Student: This site on the bacteriocin-protection protein of the YdeI/OmpD-associated family, from Actinomycetota, mixes greasy side chains and glycines with hydroxyls and charges of both signs. How can a binder cover the nonpolar parts while giving the polar groups partners?

The target is: MDDAELVHVDTAAEWRDWLAEHHATSRGAWVVFWRSHTGRPRMSYEDSILEAVAYGWVDGQTRTLDAERGAIWFAPRRPDSPWAASNKRRVAQLEREGRMQPAGRAAIERAKANGRWSVLDGPEQLIEPPELAAALDADPVAREHWNGFTPSSRTGALGWIALARRDDTRARRIAEVVRLAAVGKRVGE

The starting 87-residue minibinder is: MELFKELYERLKDKLLYGYFEIDDTDDFSPKQKKVLKILYMFILDDEETFIKKIKKLIKSDKRKVLKEVIDYFSGFEDLFDEVVKEL

The predicted pose of the binder on its target:
Amino acid sequence: MDDAELVHVDTAAEWRDWLAEHHATSRGAWVVFWRSHTGRPRMSYEDSILEAVAYGWVDGQTRTLDAERGAIWFAPRRPDSPWAASNKRRVAQLEREGRMQPAGRAAIERAKANGRWSVLDGPEQLIEPPELAAALDADPVAREHWNGFTPSSRTGALGWIALARRDDTRARRIAEVVRLAAVGKRVGE
Amino acid sequence: MELFKELYERLKDKLLYGYFEIDDTDDFSPKQKKVLKILYMFILDDEETFIKKIKKLIKSDKRKVLKEVIDYFSGFEDLFDEVVKEL
Repeated sequence: MDDAELVHVDTAAEWRDWLAEHHATSRGAWVVFWRSHTGRPRMSYEDSILEAVAYGWVDGQTRTLDAERGAIWFAPRRPDSPWAASNKRRVAQLEREGRMQPAGRAAIERAKANGRWSVLDGPEQLIEPPELAAALDADPVAREHWNGFTPSSRTGALGWIALARRDDTRARRIAEVVRLAAVGKRVGE
Repeated sequence: MELFKELYERLKDKLLYGYFEIDDTDDFSPKQKKVLKILYMFILDDEETFIKKIKKLIKSDKRKVLKEVIDYFSGFEDLFDEVVKEL
């Protein structure tokens, strides 16, 4: 890890204080933590994410720094990033607790304005877009297999369709889901 | 058993509900991508089936690669190592 900003915090309060001061000007930070084998105290992942969401930030990948330390990348959420139910649950918690900050609210408003707040709602409720429903209904074998897939499998396929940026990509993904279902296969098989 | 359930749920959060695109990144070797794709298919099963399959994968020659791909994602901390200890 070169001179990229390393932030060593042991508690959610320390992380929150750093975010309060730097969230608007920093492009991202490697939040340093003690690896579990050291036995040293560290903030929980969930607490780190809650503080980040309050300021419109998101976690990314992890990295090993050395034998005793790791780091989690945190950065401002990109405007086009879709919002999943887990982070919406965190927003609801932050609102109930009075912890939501103006930067976090701004990130949510941007997502509502560009559709990325709601884009995964249908998939996560297992709602079939009309074109998929019609194609499945036209192929009774595909429909039967699809109805027998687990909720997780159907969520994955529906999200894949929903996240297509272009209509032709969306149409190809719908056709692929139906083709696979016709032979009893899930997306990814 | 509680640790395996937690592993299942956190993997679903990252791979399924995070809609992670395995082939869209340069951060993984071909061997790591293969294990990620196997793991993705495991999380599409129910919890009981996932646990049976993940135990077999952990006991195989793919354990090291499995740890590498899991450790890439934030929020796992020491969970995978603790799961291995429960075997």

Tutor: We can compare each binder mutant with the parent sequence, meaning the best design so far. All structures and binding effects here are computed, not measured, and may be mistaken.

Student: What happens with serine in place of Leu16?

Tutor: It is predicted to weaken binding. Leucine, on binder helix 1, rests against target Ser152, while the smaller serine finds no lasting partner. A new hydrogen bond from binder Tyr19 to the backbone of target Gly188 apparently cannot compensate.

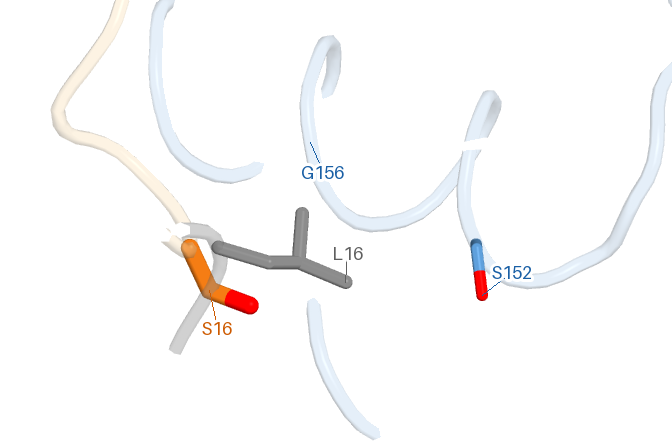
Serine in place of Leu16, with the old side chain gray, the new one orange, and target Ser152 and Gly156 blue. Each close-up shows one of several predicted models, with close polar atoms joined by dashes; some don't hold up in repeat predictions, and the text doesn't count them.

Student: And leucine in place of Lys14?

Tutor: The modelled interaction gets much weaker. This helix 1 lysine forms a salt bridge with target Asp59 and a hydrogen bond with target Tyr45. Leucine's hydrocarbon can supply neither, and the binder shifts position.

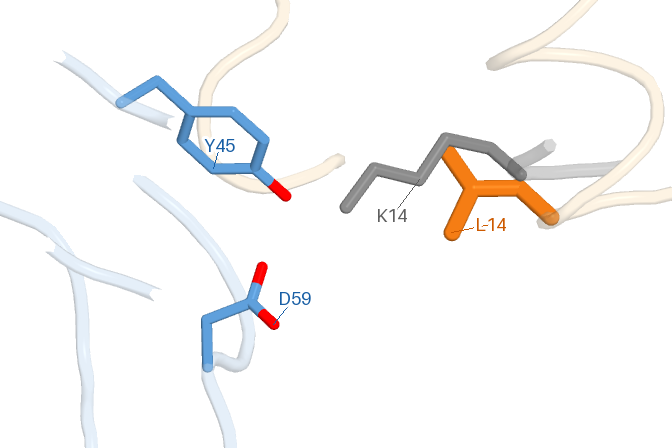
Leucine in place of Lys14, with target Tyr45 and Asp59.

Student: What about arginine in place of Tyr40, glutamine in place of Leu44 and glutamate in place of Asp45?

Tutor: The score is about level, so the parent sequence stays. On helix 2, position 40 loses only a marginal contact. Gln44 keeps leucine's contacts with target Thr150 and Ser153, adding hydrogen bonds to Ser153 and the target's Val187 backbone. Glu45, in the following loop, preserves the salt bridge to target Arg186.

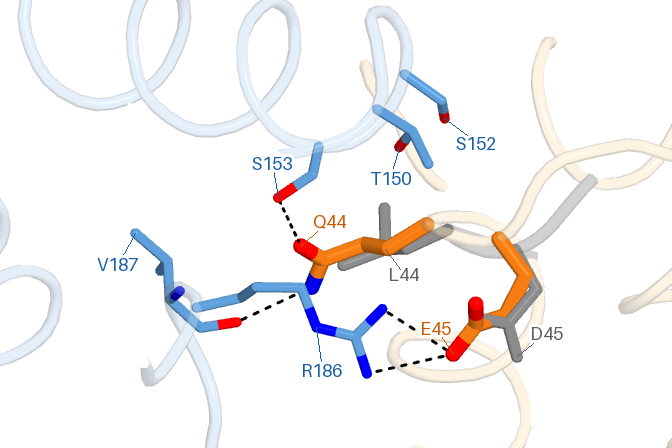
Glutamine in place of Leu44 and glutamate in place of Asp45, with target Thr150, Ser153, Arg186 and Val187.

Student: Suppose we put tryptophan in place of Lys14, glutamate in place of Met41 and threonine in place of Ile43.

Tutor: That mutant is far inferior by the score and cannot be placed reliably on the target. It removes the charge that pairs with target Asp59 and puts an acid where methionine touches target Glu189. Either could hurt, but these edits cannot be separated.

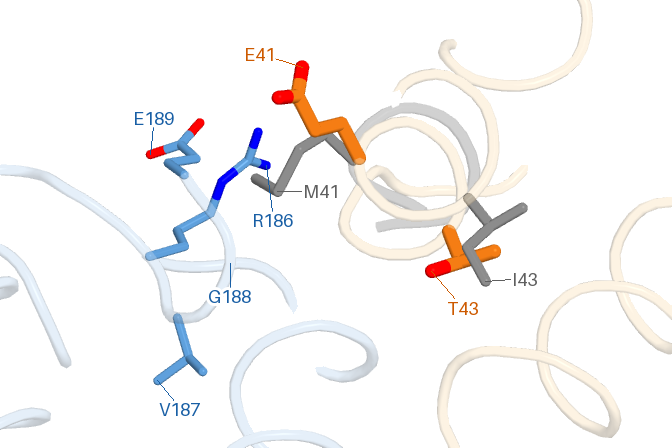
Glutamate in place of Met41 and threonine in place of Ile43, with target Arg186 through Glu189.

Student: What does asparagine in place of Asp71 do?

Tutor: It is predicted to strengthen binding, and it joins the parent sequence. Both residues, on helix 4, merely graze target Thr62, so local contacts don't explain the gain. Binder Glu77 acquires a salt bridge to target Arg35, which may contribute.

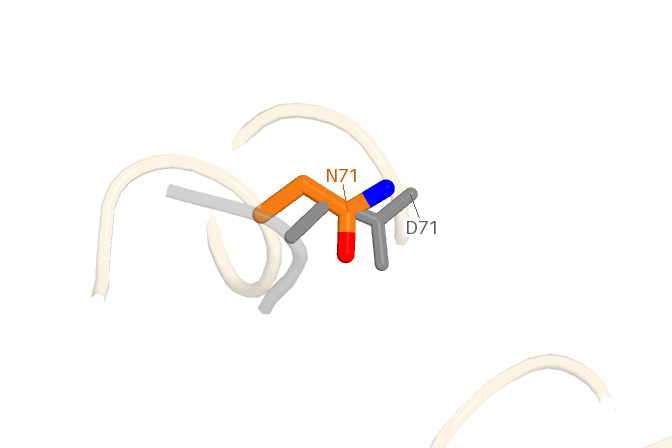
Asparagine in place of Asp71, with no target residue near enough to draw.

Student: And glutamate in place of Asp13?

Tutor: The modelled interaction gets weaker. Either acid hydrogen-bonds to target Ser86, but packing along helix 1 rearranges: binder Tyr17 leaves target Ala84 and Leu120, while binder Tyr19 meets Leu120. Perhaps the longer side chain nudges the helix.

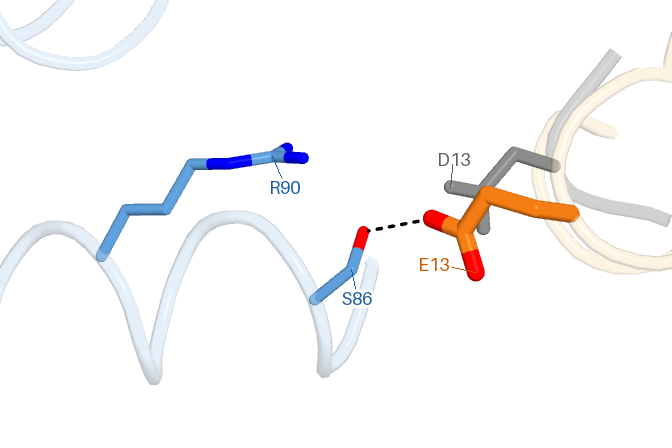
Glutamate in place of Asp13, with target Ser86 and Arg90.

Student: How does serine in place of Tyr72 fare?

Tutor: Predicted binding hardly changes, and tyrosine stays. From helix 4, it packs against and hydrogen-bonds to target Gln61, and pairs backbones with target Thr62. Serine only brushes them, suggesting that these contacts add little overall.

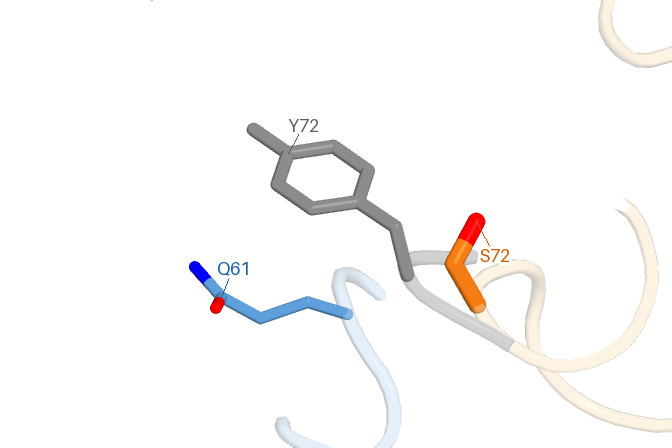
Serine in place of Tyr72, with target Gln61.

Student: What about methionine in place of Phe20, histidine in place of Lys37 and tyrosine in place of Met41?

Tutor: Together they are inferior by the score. Met20 still lies against target Trp160 and Val187. His37 loses lysine's hydrogen bond to the backbone of target Gly188, although Tyr41 adds bonds to the backbone there and at Glu189. Binder Tyr72 also loses its bond to target Gln61. No single edit can be blamed.

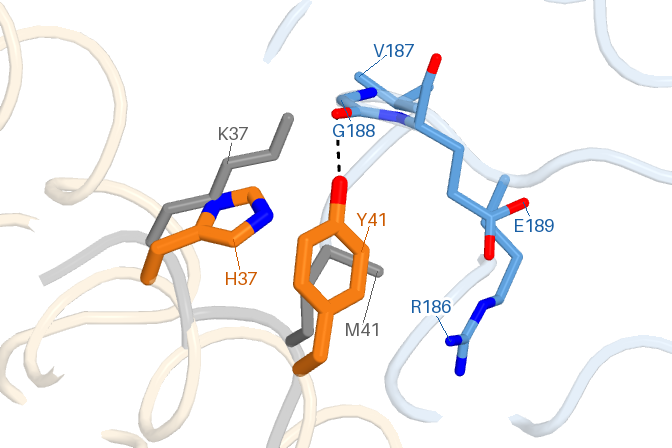
Tyrosine in place of Met41 and histidine in place of Lys37, with target Arg186 through Glu189.

Student: And phenylalanine in place of Leu44, glutamine in place of Ser74 and aspartate in place of Glu82?

Tutor: These are predicted to weaken binding greatly, leaving no trustworthy bound arrangement. In the parent sequence, loop residue Ser74 hydrogen-bonds to target Asp59, Gly60 and Thr62, while Glu82 has no stable contact. Extra bulk at 44 or 74 might not fit.

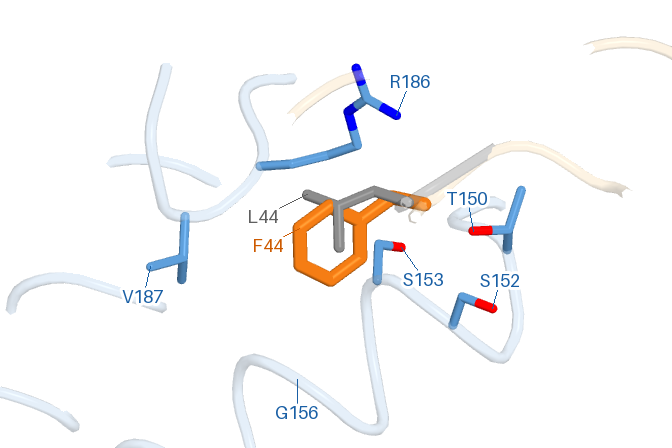
Phenylalanine in place of Leu44, overlaid on the parent sequence's pose, with target Thr150, Ser153 and Val187.

Student: What does phenylalanine in place of Leu44 do alone?

Tutor: The modelled interaction gets far weaker. Leucine touches target Ser153 and bonds through its backbone to target Thr150. With phenylalanine the binder moves, and the ring lies against target Gly156, Gly159, Trp160 and Leu163. The original spot seems unable to accommodate it.

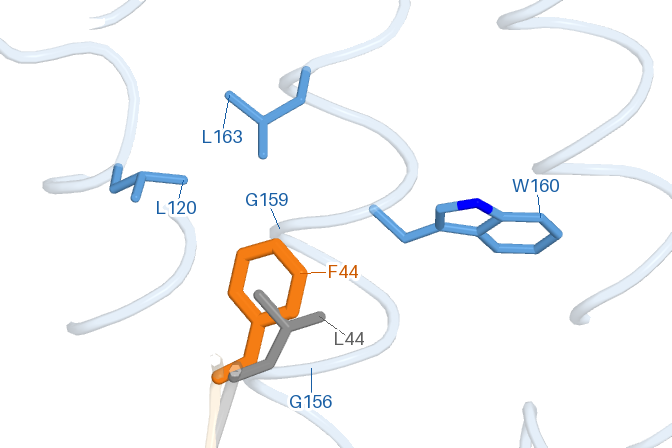
Phenylalanine in place of Leu44, with the old binder overlaid on the new pose beside target Gly156, Gly159, Trp160 and Leu163.

Student: And glutamate in place of Leu44?

Tutor: It is far inferior by the score, with no dependable placement from which to read contacts. Since similarly sized glutamine is tolerated in a combined mutant, the likely trouble is burying a charge near target Ser153.

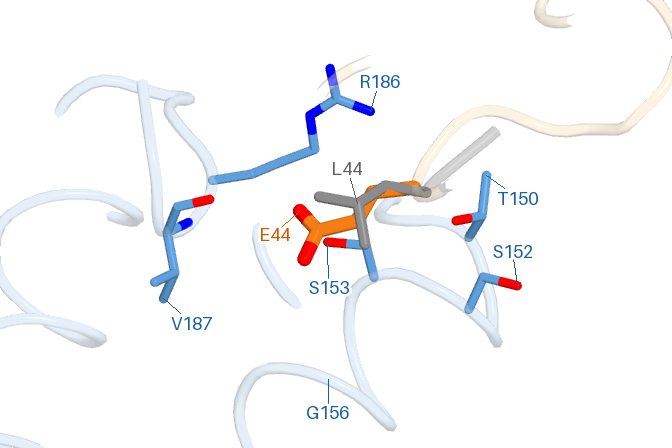
Glutamate in place of Leu44, with target Thr150, Ser153 and Arg186.

Student: What follows from tryptophan in place of Leu16?

Tutor: It is predicted to weaken binding sharply. In the current parent sequence, leucine covers target Thr155 and Gly156. Tryptophan keeps Thr155 and hydrogen-bonds to target Ser152, but leaves Gly156. With serine also unfavorable, a medium-sized nonpolar residue seems to fit best.

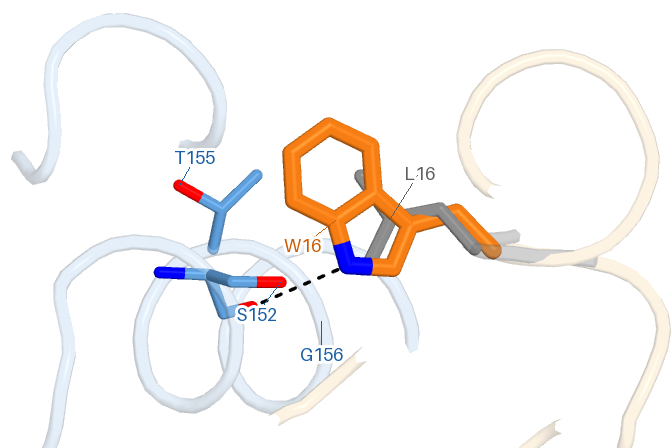
Tryptophan in place of Leu16, with target Ser152, Thr155 and Gly156.

Student: How about arginine in place of Tyr8, phenylalanine in place of Tyr17 and threonine in place of Val65?

Tutor: This mutant is superior by the score, and all three edits enter the parent sequence. Arg8 hydrogen-bonds to target Ser152, which tyrosine only skims. Phe17 still covers target Leu120, Glu124, Thr155 and Gly159, giving up the Ala84 contact and the hydroxyl's bond to Glu124. Position 65 has no lasting contact either way. The credit belongs to the set.

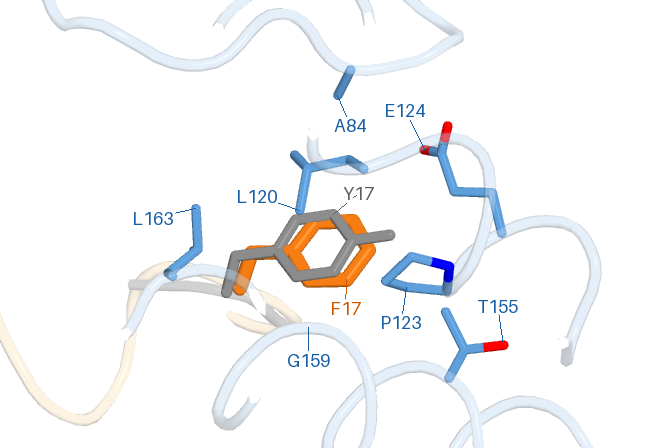
Phenylalanine in place of Tyr17, with target Leu120, Glu124, Thr155 and Gly159.

Student: And asparagine in place of Met41, with proline in place of both Lys64 and Glu77?

Tutor: The modelled interaction becomes much weaker, and the binder's position is uncertain. Proline lacks the backbone hydrogen that helices rely on, so it may disturb helices 4 and 5. Replacing Glu77 also removes the acid that bridges target Arg35 and Arg42.

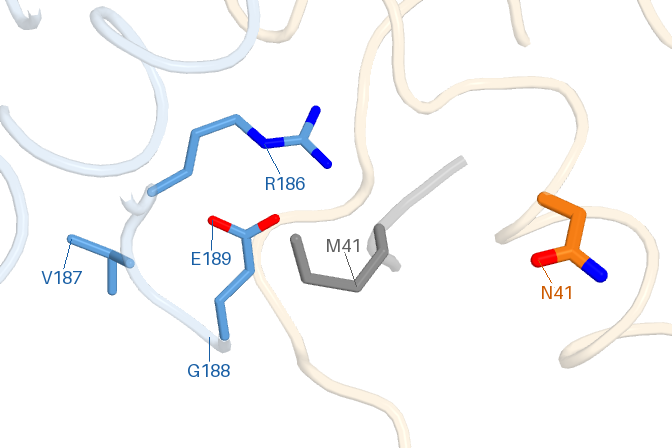
Asparagine in place of Met41, overlaid on the parent sequence's pose, with target Arg186 through Glu189.

Student: What about asparagine in place of Met41 by itself?

Tutor: Predicted binding is essentially unchanged, so methionine stays. Its packing along target Arg186, Gly188 and Glu189 gives way to hydrogen bonds with the first two, while binder Lys37 loses its bond to Gly188. This apparently even trade points toward the prolines in the previous mutant.

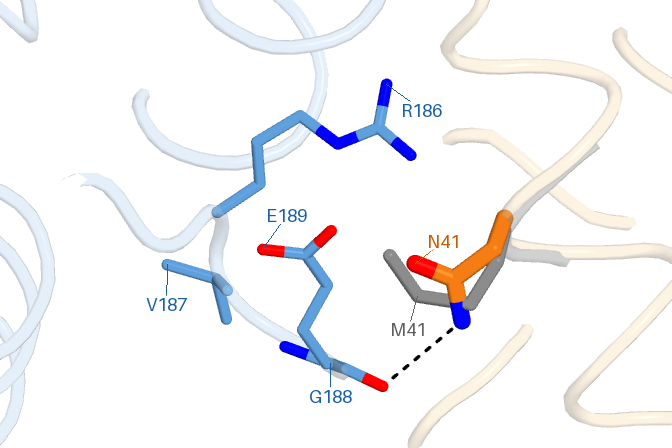
Asparagine in place of Met41, with target Arg186 through Glu189.

Student: Suppose asparagine in place of Met41 comes with lysine in place of Glu9 and leucine in place of Phe73.

Tutor: That is far inferior by the score, and no convincing complex emerges. The old contacts don't explain it: Glu9 has no steady partner, and Phe73 scarcely reaches target Thr62. Since asparagine alone is tolerated, the other edits or the combination may disturb the binder's own shape.

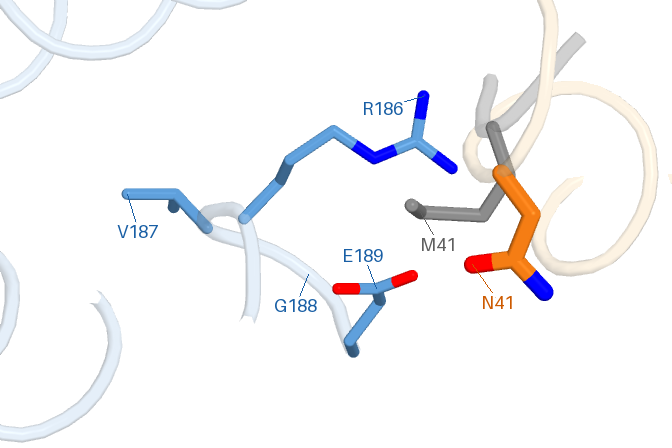
Asparagine in place of Met41, with this mutant superimposed on the parent sequence's pose beside target Arg186 through Glu189.

Student: And tyrosine in place of both Lys14 and Phe17, with glutamine in place of Met41?

Tutor: They are predicted to weaken binding greatly. Tyr17 regains its hydrogen bond to target Glu124 and Gln41 bonds to target Arg186, but Tyr14 loses the links to target Tyr45 and Asp59. That loss is the likeliest cause, given the result with leucine at 14.

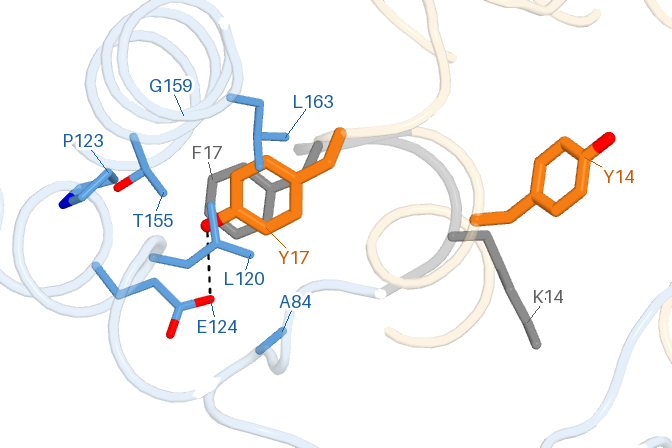
Tyrosine in place of Phe17 and Lys14, with target Leu120, Glu124, Thr155 and Gly159.

Student: Which design comes out best?

Tutor: The one carrying Arg8, Phe17, Thr65 and Asn71, which is far superior to the start by the score and has a confidently predicted interface: MELFKELRERLKDKLLFGYFEIDDTDDFSPKQKKVLKILYMFILDDEETFIKKIKKLIKSDKRKTLKEVINYFSGFEDLFDEVVKEL

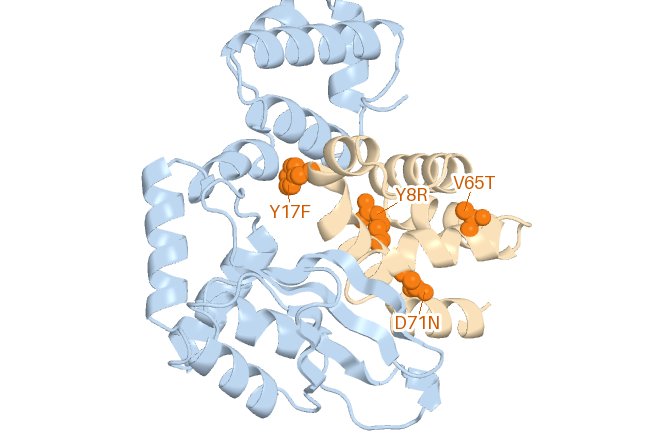
The final complex, with the target pale blue, the binder pale orange and side chains that differ from the start as orange spheres.

Student: So what does this target want from a binder?

Tutor: On helix 1, the predictions favor lysine at 14 for target Asp59 and Tyr45, leucine at 16 over target Thr155 and Gly156, and an aromatic ring at 17 against target Leu120 and Gly159. Position 44 suits an uncharged, moderately sized side chain beside target Ser153. Asparagine is preferred to aspartate at 71, while Arg8, Phe17 and Thr65 are supported only as a group.

The best model also keeps binder Phe20 against target Trp160, binder Ser74 bonded to target Asp59, and acids at 45, 77 and 78 facing target arginines, though none is tested alone. Positions 41 and 72 allow some change. The predictions argue against replacing Lys14, a tiny or bulky residue at 16, phenylalanine or glutamate at 44, a longer acid at 13 and, probably, prolines within helices. Extra hydrogen bonds alone do not reliably improve predicted binding.